The target was a bacterial protein annotated as part of a plasmid stabilization system. Its site lay where a β-strand near the N-terminus ran alongside a helical surface, and the binder was a nanobody.

Target sequence: MPAVVRPTSAACADLLAAHDWYEHQSPGLGKDFVRMADAAFAGITRQPLLFPPVHRGLRRVLLRRFPYAVYYRVDDDAIRVIAVLHTAMDLGRLGER

Starting nanobody: QVQLVESGGGSVQAGGSLRLSCAASGTSSGIYSMGWFRQAPGKEREGVAALRILSETTYYADSVKGRFTVSLDNAKNTVYLQMNSLKPEDTALYYCAAGVAYAGDPFLPGDYDYWGQGTQVTVSA

Computed backbone of the complex, before any changes:
Amino acid sequence: MPAVVRPTSAACADLLAAHDWYEHQSPGLGKDFVRMADAAFAGITRQPLLFPPVHRGLRRVLLRRFPYAVYYRVDDDAIRVIAVLHTAMDLGRLGER
Amino acid sequence: QVQLVESGGGSVQAGGSLRLSCAASGTSSGIYSMGWFRQAPGKEREGVAALRILSETTYYADSVKGRFTVSLDNAKNTVYLQMNSLKPEDTALYYCAAGVAYAGDPFLPGDYDYWGQGTQVTVSA
């Protein structure tokens, strides 16, 4: 079966916050941000193990155009996106998720 | 919880058009995907069209590309499926679905958390 990418509620909140922030900077920019995140999710679905884990099974993919990363775990039958965060943010915040 | 109510189904001759509506009510937090599925008698449910809410990215099954258009009215929390150039093969019960997650494949029914009761579309030769 194809792997399913399912963002957690926290990751969905990350997407919304970033979308709203970029949309406030310029109309349409929030939509562009989410489109780059969608592209990252599609890439993760195609090759979930392409990049090695960065910490305790957690993997990371950078977005195109935006200084954000998608953090995810690969389970036996699902891919869980646990965060979409600015690349400058402290990885310690991921331990709370 | 979210309730989805489909409307706009009916009977039409081949070549005709119909517009389906899916109104969402209840809590709006966390809905990121909306999809249209259909099921003809004796066949498995199949995805028809889908939309990512925030990016407004749209997806279509190959059998409906160029004929069907999915769109969103955020002010009314309503998703539409405009169906043009209808064929007898489009006859089915059409379901609206909503998901709290991004599925890599927008046509996997298991990735959708809320479902409407369906609206019938019948296309005569």

Residues were numbered sequentially along each chain, without an antibody numbering scheme. All structures and binding outcomes were computed, and none was measured in the laboratory. Each trial was built on and compared with the working design, the best so far, initially the starting nanobody.

Trial 1 introduced p.Tyr32Asp + p.Ser55Asp, in CDR1 and CDR2. Neither original residue had identifiable partners, since the starting nanobody could not be placed reliably on the target. The modelled complex seemed more loosely bound. The variant also lacked a dependable pose, so no contacts could explain the result.

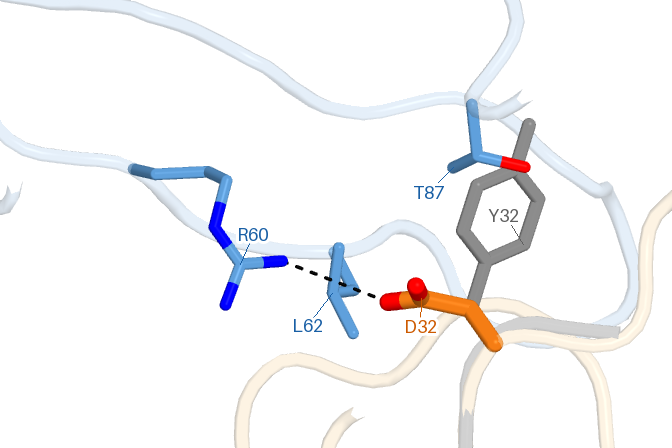
The p.Tyr32Asp site is shown near target Arg60, Leu62 and Thr87, with the old binder laid onto the new pose (old side chain gray, new orange, target residues blue). Throughout, dashed lines are the polar contacts of just the one model drawn; some don't hold up in repeat predictions, and the text doesn't count them.

Trial 2 applied p.Ala101Gly + p.Gly104Glu to CDR3 of the same unplaced nanobody. Predicted binding showed a large gain, and this became the working design. Glu104 formed a salt bridge with target Arg46, while Gly101 lay lightly against the target strand from Val4 to Pro7. The charge pair may have anchored the loop, and losing a methyl group may have let it approach the strand, but the two effects were not separated.

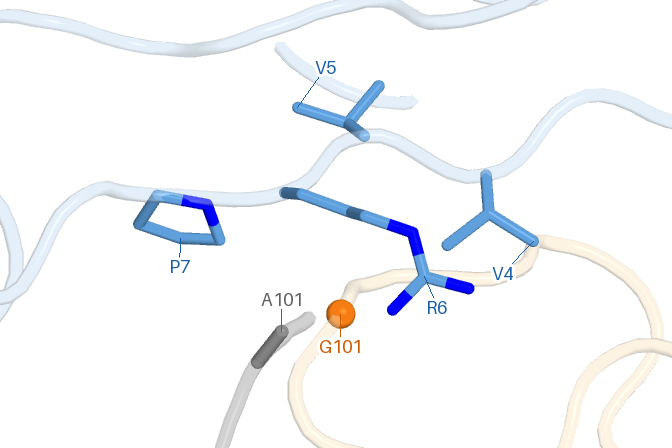
The p.Ala101Gly site is shown beside target Val4, Val5, Arg6 and Pro7.

In trial 3, p.Leu54Phe replaced a CDR2 leucine that rested on target Leu16, His19 and Val34. With it installed, the nanobody was predicted to be an inferior binder. Phe54 kept only Val34. Binder Ser55 gained a hydrogen bond to target Asp38, but binder Arg52 lost its salt bridge to that residue, and binder Glu56 left target Lys31. The rigid ring probably fitted this patch poorly and disturbed its neighbours.

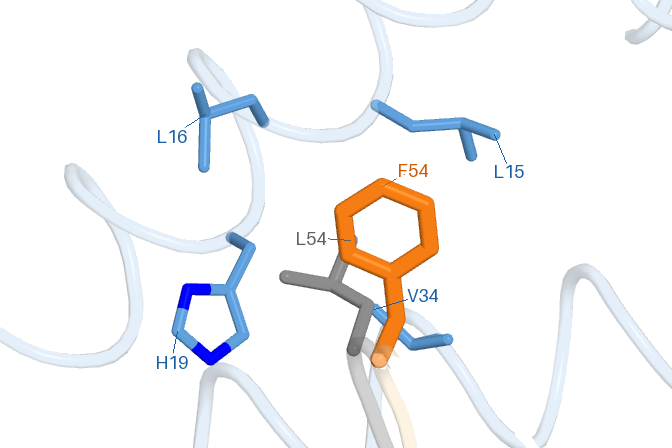
The p.Leu54Phe site is shown with target Leu15, Leu16, His19 and Val34.

Trial 4 concerned p.Ala103Ile, at a CDR3 alanine that grazed target Ala3 and Val4. Computed affinity was lowered. Ile103 made no lasting contact with the target, suggesting that a bulky, β-branched side chain found nothing to fill there.

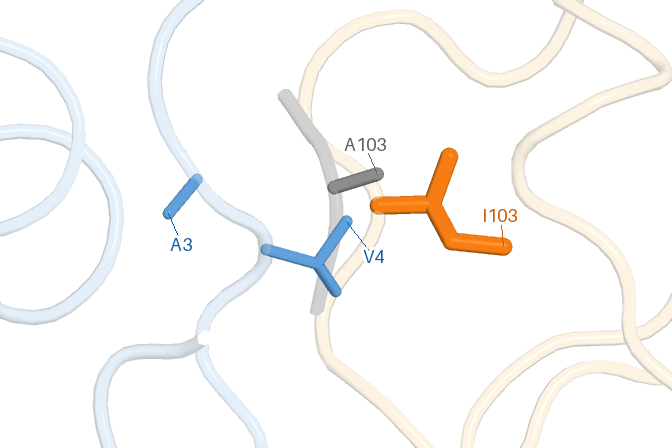
The p.Ala103Ile site is shown with target Ala3 and Val4.

Trial 5 combined p.Tyr102Ser + p.Asp113Asn in CDR3. Tyr102 had made a backbone-to-backbone hydrogen bond with target Val5 and packed against Val5, Asp38, Phe41 and Ala42, while Asp113 had formed a salt bridge with target Arg6. The prediction was a large regression, and no reliable pose remained. Removing either the aromatic ring or the negative charge could have been responsible.

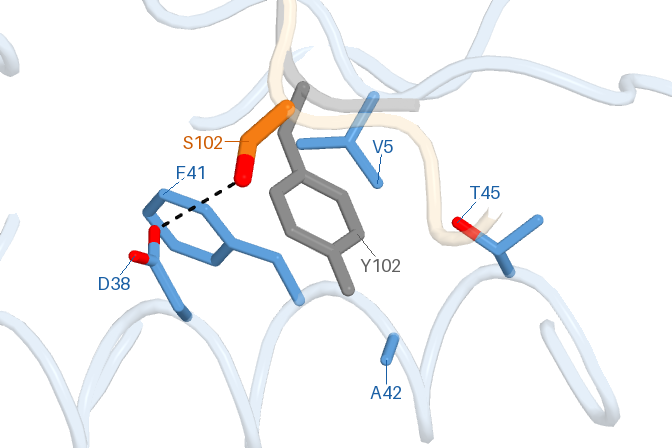
The p.Tyr102Ser site is shown with target Val5, Asp38, Phe41, Ala42 and Thr45.

Trial 6 tested p.Gly30Asp in CDR1, where the glycine only brushed target Cys12. The mutant was expected to bind more avidly, and it became the working design. Asp30 hydrogen-bonded to target Ser9 and packed against Ser9 and Cys12. A short carboxylate side chain apparently reached a hydroxyl partner that glycine could not.

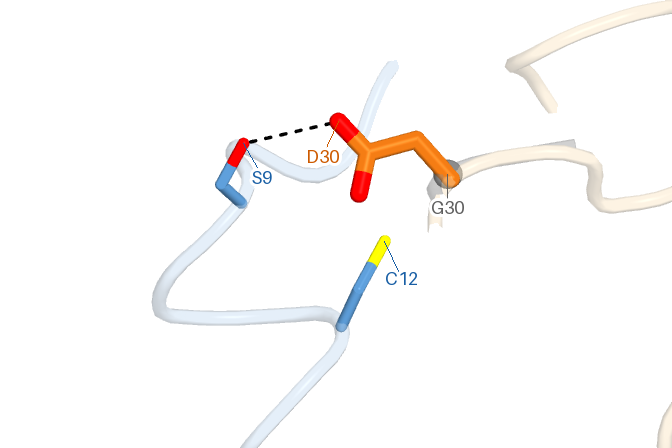
The p.Gly30Asp site is shown with target Ser9 and Cys12.

Trial 7 paired p.Ser55Phe + p.Gly101Asn. Ser55 had leaned on target Val34 and made a backbone hydrogen bond with Arg35, and Gly101 had skimmed the target strand. The modelled complex seemed far more loosely bound, with no trustworthy pose. Both substitutions added bulk close to the target, so crowding at either position was plausible.

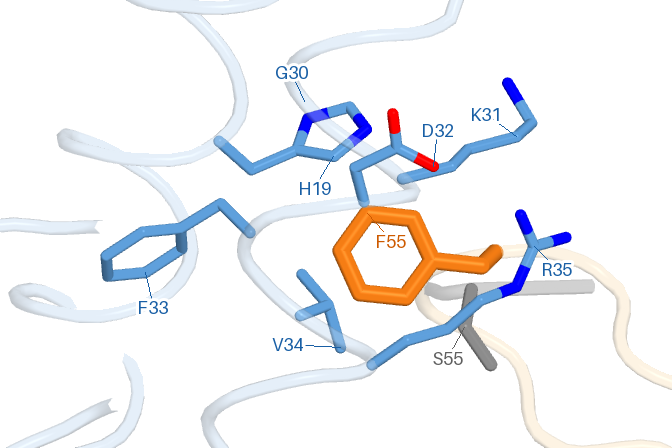
The p.Ser55Phe variant is laid onto the earlier pose, near target His19 and Gly30 through Arg35.

Trial 8 brought together p.Ser55Asp + p.Asp113Tyr, changing the serine beside target Val34 and Arg35 and the aspartate paired with target Arg6. The computed result was a large loss of binding, and the nanobody could no longer be placed with confidence. Asp55 might have been repelled by target Asp38, and Tyr113 offered no charge to Arg6, but neither explanation was tested alone.

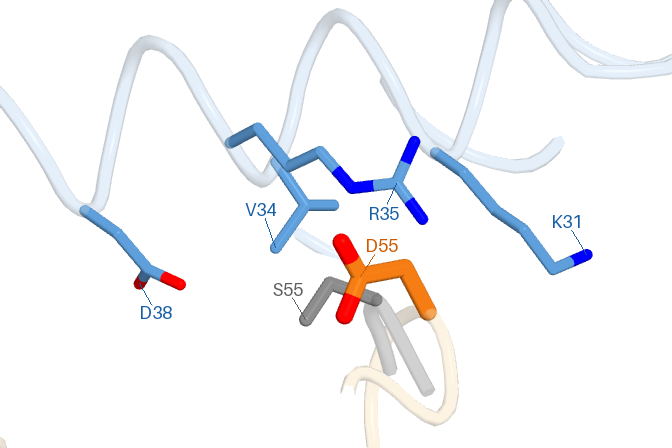
The p.Ser55Asp variant is laid onto the earlier pose, near target Lys31, Val34, Arg35 and Asp38.

In trial 9, p.Thr57Pro altered a CDR2 residue in faint contact with target Arg35. The nanobody was predicted to be a much inferior binder. Pro57 touched Arg35 just as faintly. Binder Ser55 gained packing on Arg35 and a hydrogen bond to target Asp38, while binder Leu54 lost target Leu15. Proline restricts the backbone and lacks an amide hydrogen, so it may have distorted CDR2.

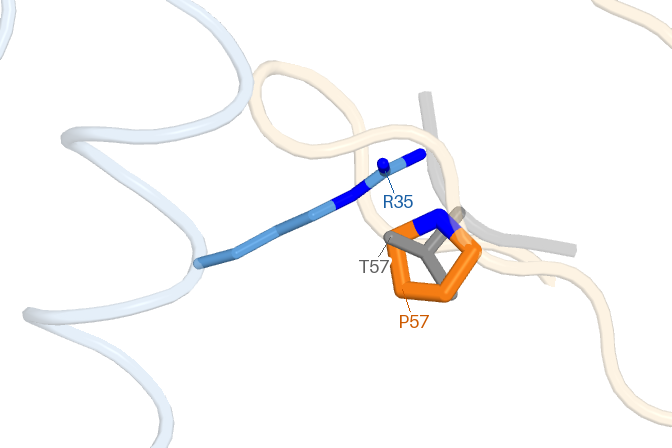
The p.Thr57Pro site is shown with target Arg35.

Trial 10 examined p.Tyr32Leu, at a tyrosine that hydrogen-bonded to target Asp38 and packed against Asp38 and Phe41. Predicted affinity was sharply lowered. The pose shifted, leaving Leu32 against target Cys12. Binder Tyr102 gained target Pro7 and Leu15 but lost Ala42 and its backbone bond to Val5. Binder Asp30 lost its bond to target Ser9, although binder Ser55 gained one to Asp38. The tyrosine's ring and hydroxyl thus seemed to help orient the whole nanobody.

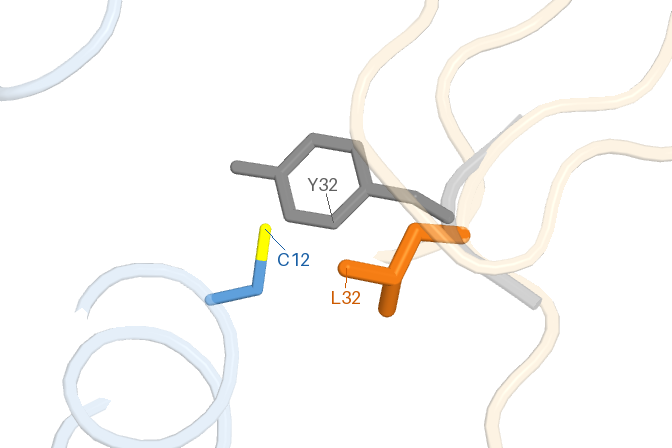
The p.Tyr32Leu site is shown near target Cys12, with the old binder laid onto the new pose.

Trial 11 used p.Asp113Glu to lengthen the side chain paired with target Arg6. Predicted binding was essentially unchanged, and the working design was retained. Glu113 made only glancing contact with Arg6. The precise salt bridge therefore appeared dispensable, perhaps because a nearby negative charge sufficed.

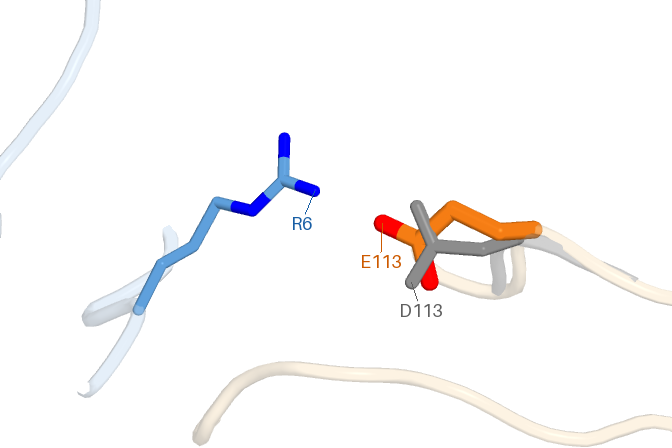
The p.Asp113Glu site is shown with target Arg6.

Trial 12 repeated p.Leu54Phe with Asp30 now present, the leucine touching target Leu15, Leu16, His19 and Val34. The mutant was expected to bind far less avidly. Phe54 reached only target Cys12 and Val34, and the salt bridge between binder Arg52 and target Asp38 was again lost. In both backgrounds, shape appeared to matter more than added hydrophobic area.

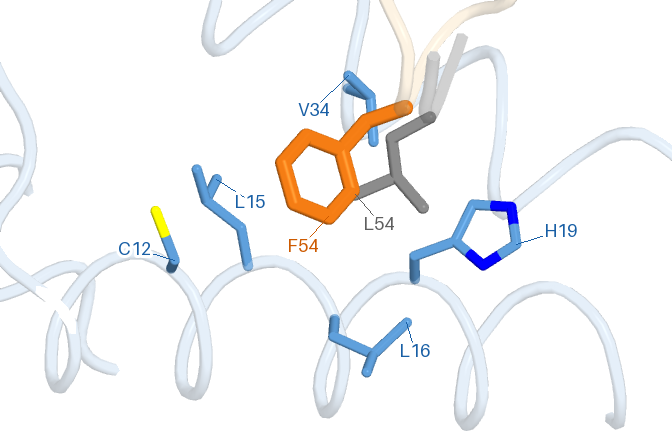
The p.Leu54Phe site is shown with target Cys12, Leu15, Leu16, His19 and Val34.

Trial 13 introduced p.Thr57Ile at the threonine that grazed target Arg35. The modelled complex seemed much more loosely bound. Ile57 packed against Arg35, but binder Arg52 lost its salt bridge to target Asp38, and binder Leu54 lost target His19. Since proline had also weakened the contacts of Leu54, threonine probably supported the arrangement of CDR2.

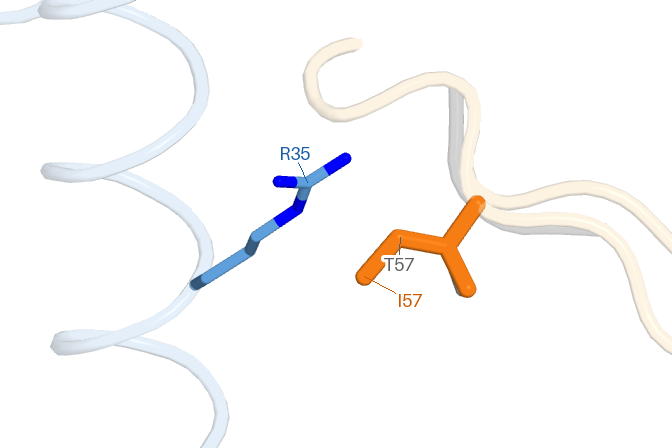
The p.Thr57Ile site is shown with target Arg35.

Trial 14 combined p.Tyr102Trp + p.Asp113Trp, replacing the tyrosine that lay across target Val5, Asp38, Phe41 and Ala42 and the aspartate paired with Arg6. The computed result was a loss of binding. Trp102 kept the tyrosine's contacts and added target Thr45, while Trp113 packed on Arg6 without a salt bridge. Elsewhere, binder Asp30, Arg52 and Leu54 lost their links to target Ser9, Asp38 and His19, respectively. The added bulk may have displaced the other loops, though the lost charge could also have mattered.

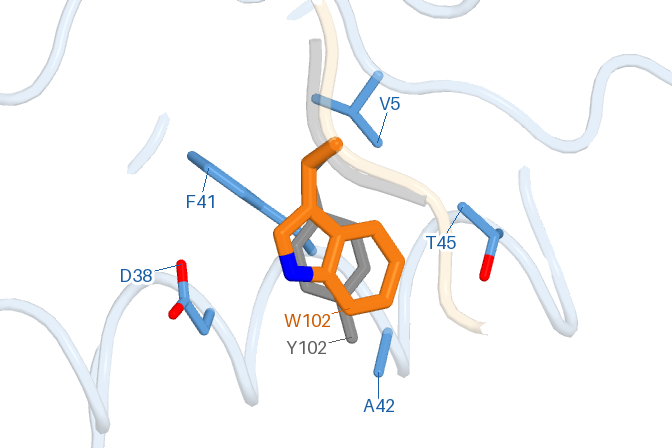
The p.Tyr102Trp site is shown with target Val5, Asp38, Phe41, Ala42 and Thr45.

Trial 15 applied p.Val100Leu + p.Tyr102Phe to CDR3. Val100 had lightly touched target Arg6 and Pro7, and Tyr102 had bridged target Val5 and the helix bearing Phe41. The nanobody was predicted to be a superior binder and became the working design. Leu100 remained a marginal contact. Phe102 no longer packed on Val5 but kept the backbone bond to it and its packing on Asp38, Phe41 and Ala42. The tyrosine hydroxyl was apparently unnecessary, but the contacts did not explain the gain or assign it to either substitution.

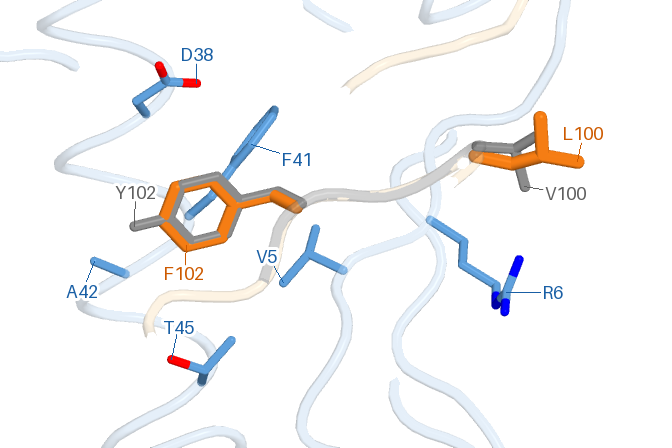
The p.Val100Leu + p.Tyr102Phe sites are shown with target Val5, Arg6, Asp38, Phe41, Ala42 and Thr45.

Trial 16 paired p.Tyr32Val + p.Leu54Ile. Tyr32 had packed on target Pro7, Asp38 and Phe41 and hydrogen-bonded to Asp38, while Leu54 had covered Leu15, Leu16, His19 and Val34. Computed affinity was greatly lowered. Val32 kept only Pro7, and Ile54 traded His19 and Val34 for Cys12. Binder Phe102 exchanged target Asp38 and Ala42 for Val5 and Pro7, binder Ala103 settled on target Val4, and binder Glu56 lost its salt bridge to target Lys31. The changes resembled those seen with p.Tyr32Leu, although isoleucine may have contributed.

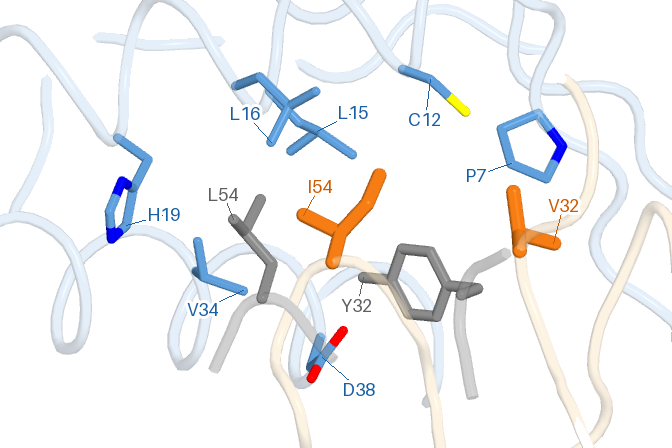
The p.Tyr32Val + p.Leu54Ile sites are shown with target Pro7, Cys12, Leu15, Leu16, His19, Val34 and Asp38.

The best design overall came from trial 15 and carried p.Gly30Asp + p.Val100Leu + p.Ala101Gly + p.Tyr102Phe + p.Gly104Glu. It had a confidently modelled interface and was predicted to bind far better than the starting nanobody.

Final nanobody: QVQLVESGGGSVQAGGSLRLSCAASGTSSDIYSMGWFRQAPGKEREGVAALRILSETTYYADSVKGRFTVSLDNAKNTVYLQMNSLKPEDTALYYCAAGLGFAEDPFLPGDYDYWGQGTQVTVSA

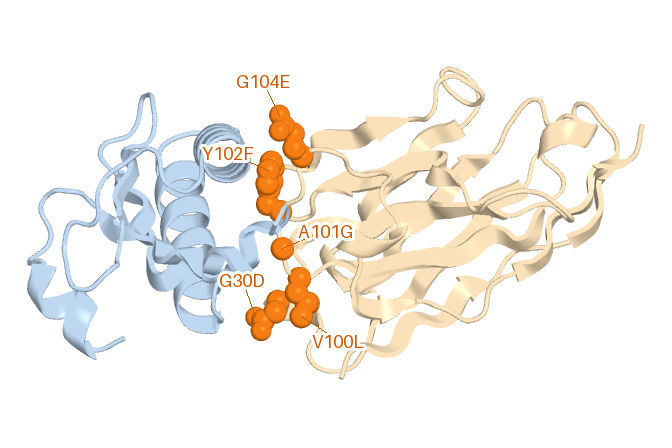
The final complex is shown with the target pale blue, the binder pale orange and the side chains that differ from the start as orange spheres.

The predictions favored two aromatic binder residues against target Asp38 and Phe41: Tyr32, which hydrogen-bonded to Asp38, and Phe102, whose backbone paired with target Val5. Beside them, they favored leucine at binder position 54 on the patch formed by target Leu15, Leu16, His19 and Val34. Acidic binder residues surrounded this core, with Asp30 meeting target Ser9, Glu56 meeting Lys31, Glu104 meeting Arg46, and Asp113, for which glutamate served about as well, meeting Arg6. The favored design also had small residues at binder positions 55, 101 and 103, although 55 and 101 were never varied alone.

The predictions argued against aliphatic replacements for Tyr32, phenylalanine at 54, isoleucine at 103, and proline or isoleucine in place of Thr57. Every variant that removed the charge at 113 also fared worse, though always alongside another substitution. Above all, a new local contact was not favored when it came at the expense of contacts the loops already made.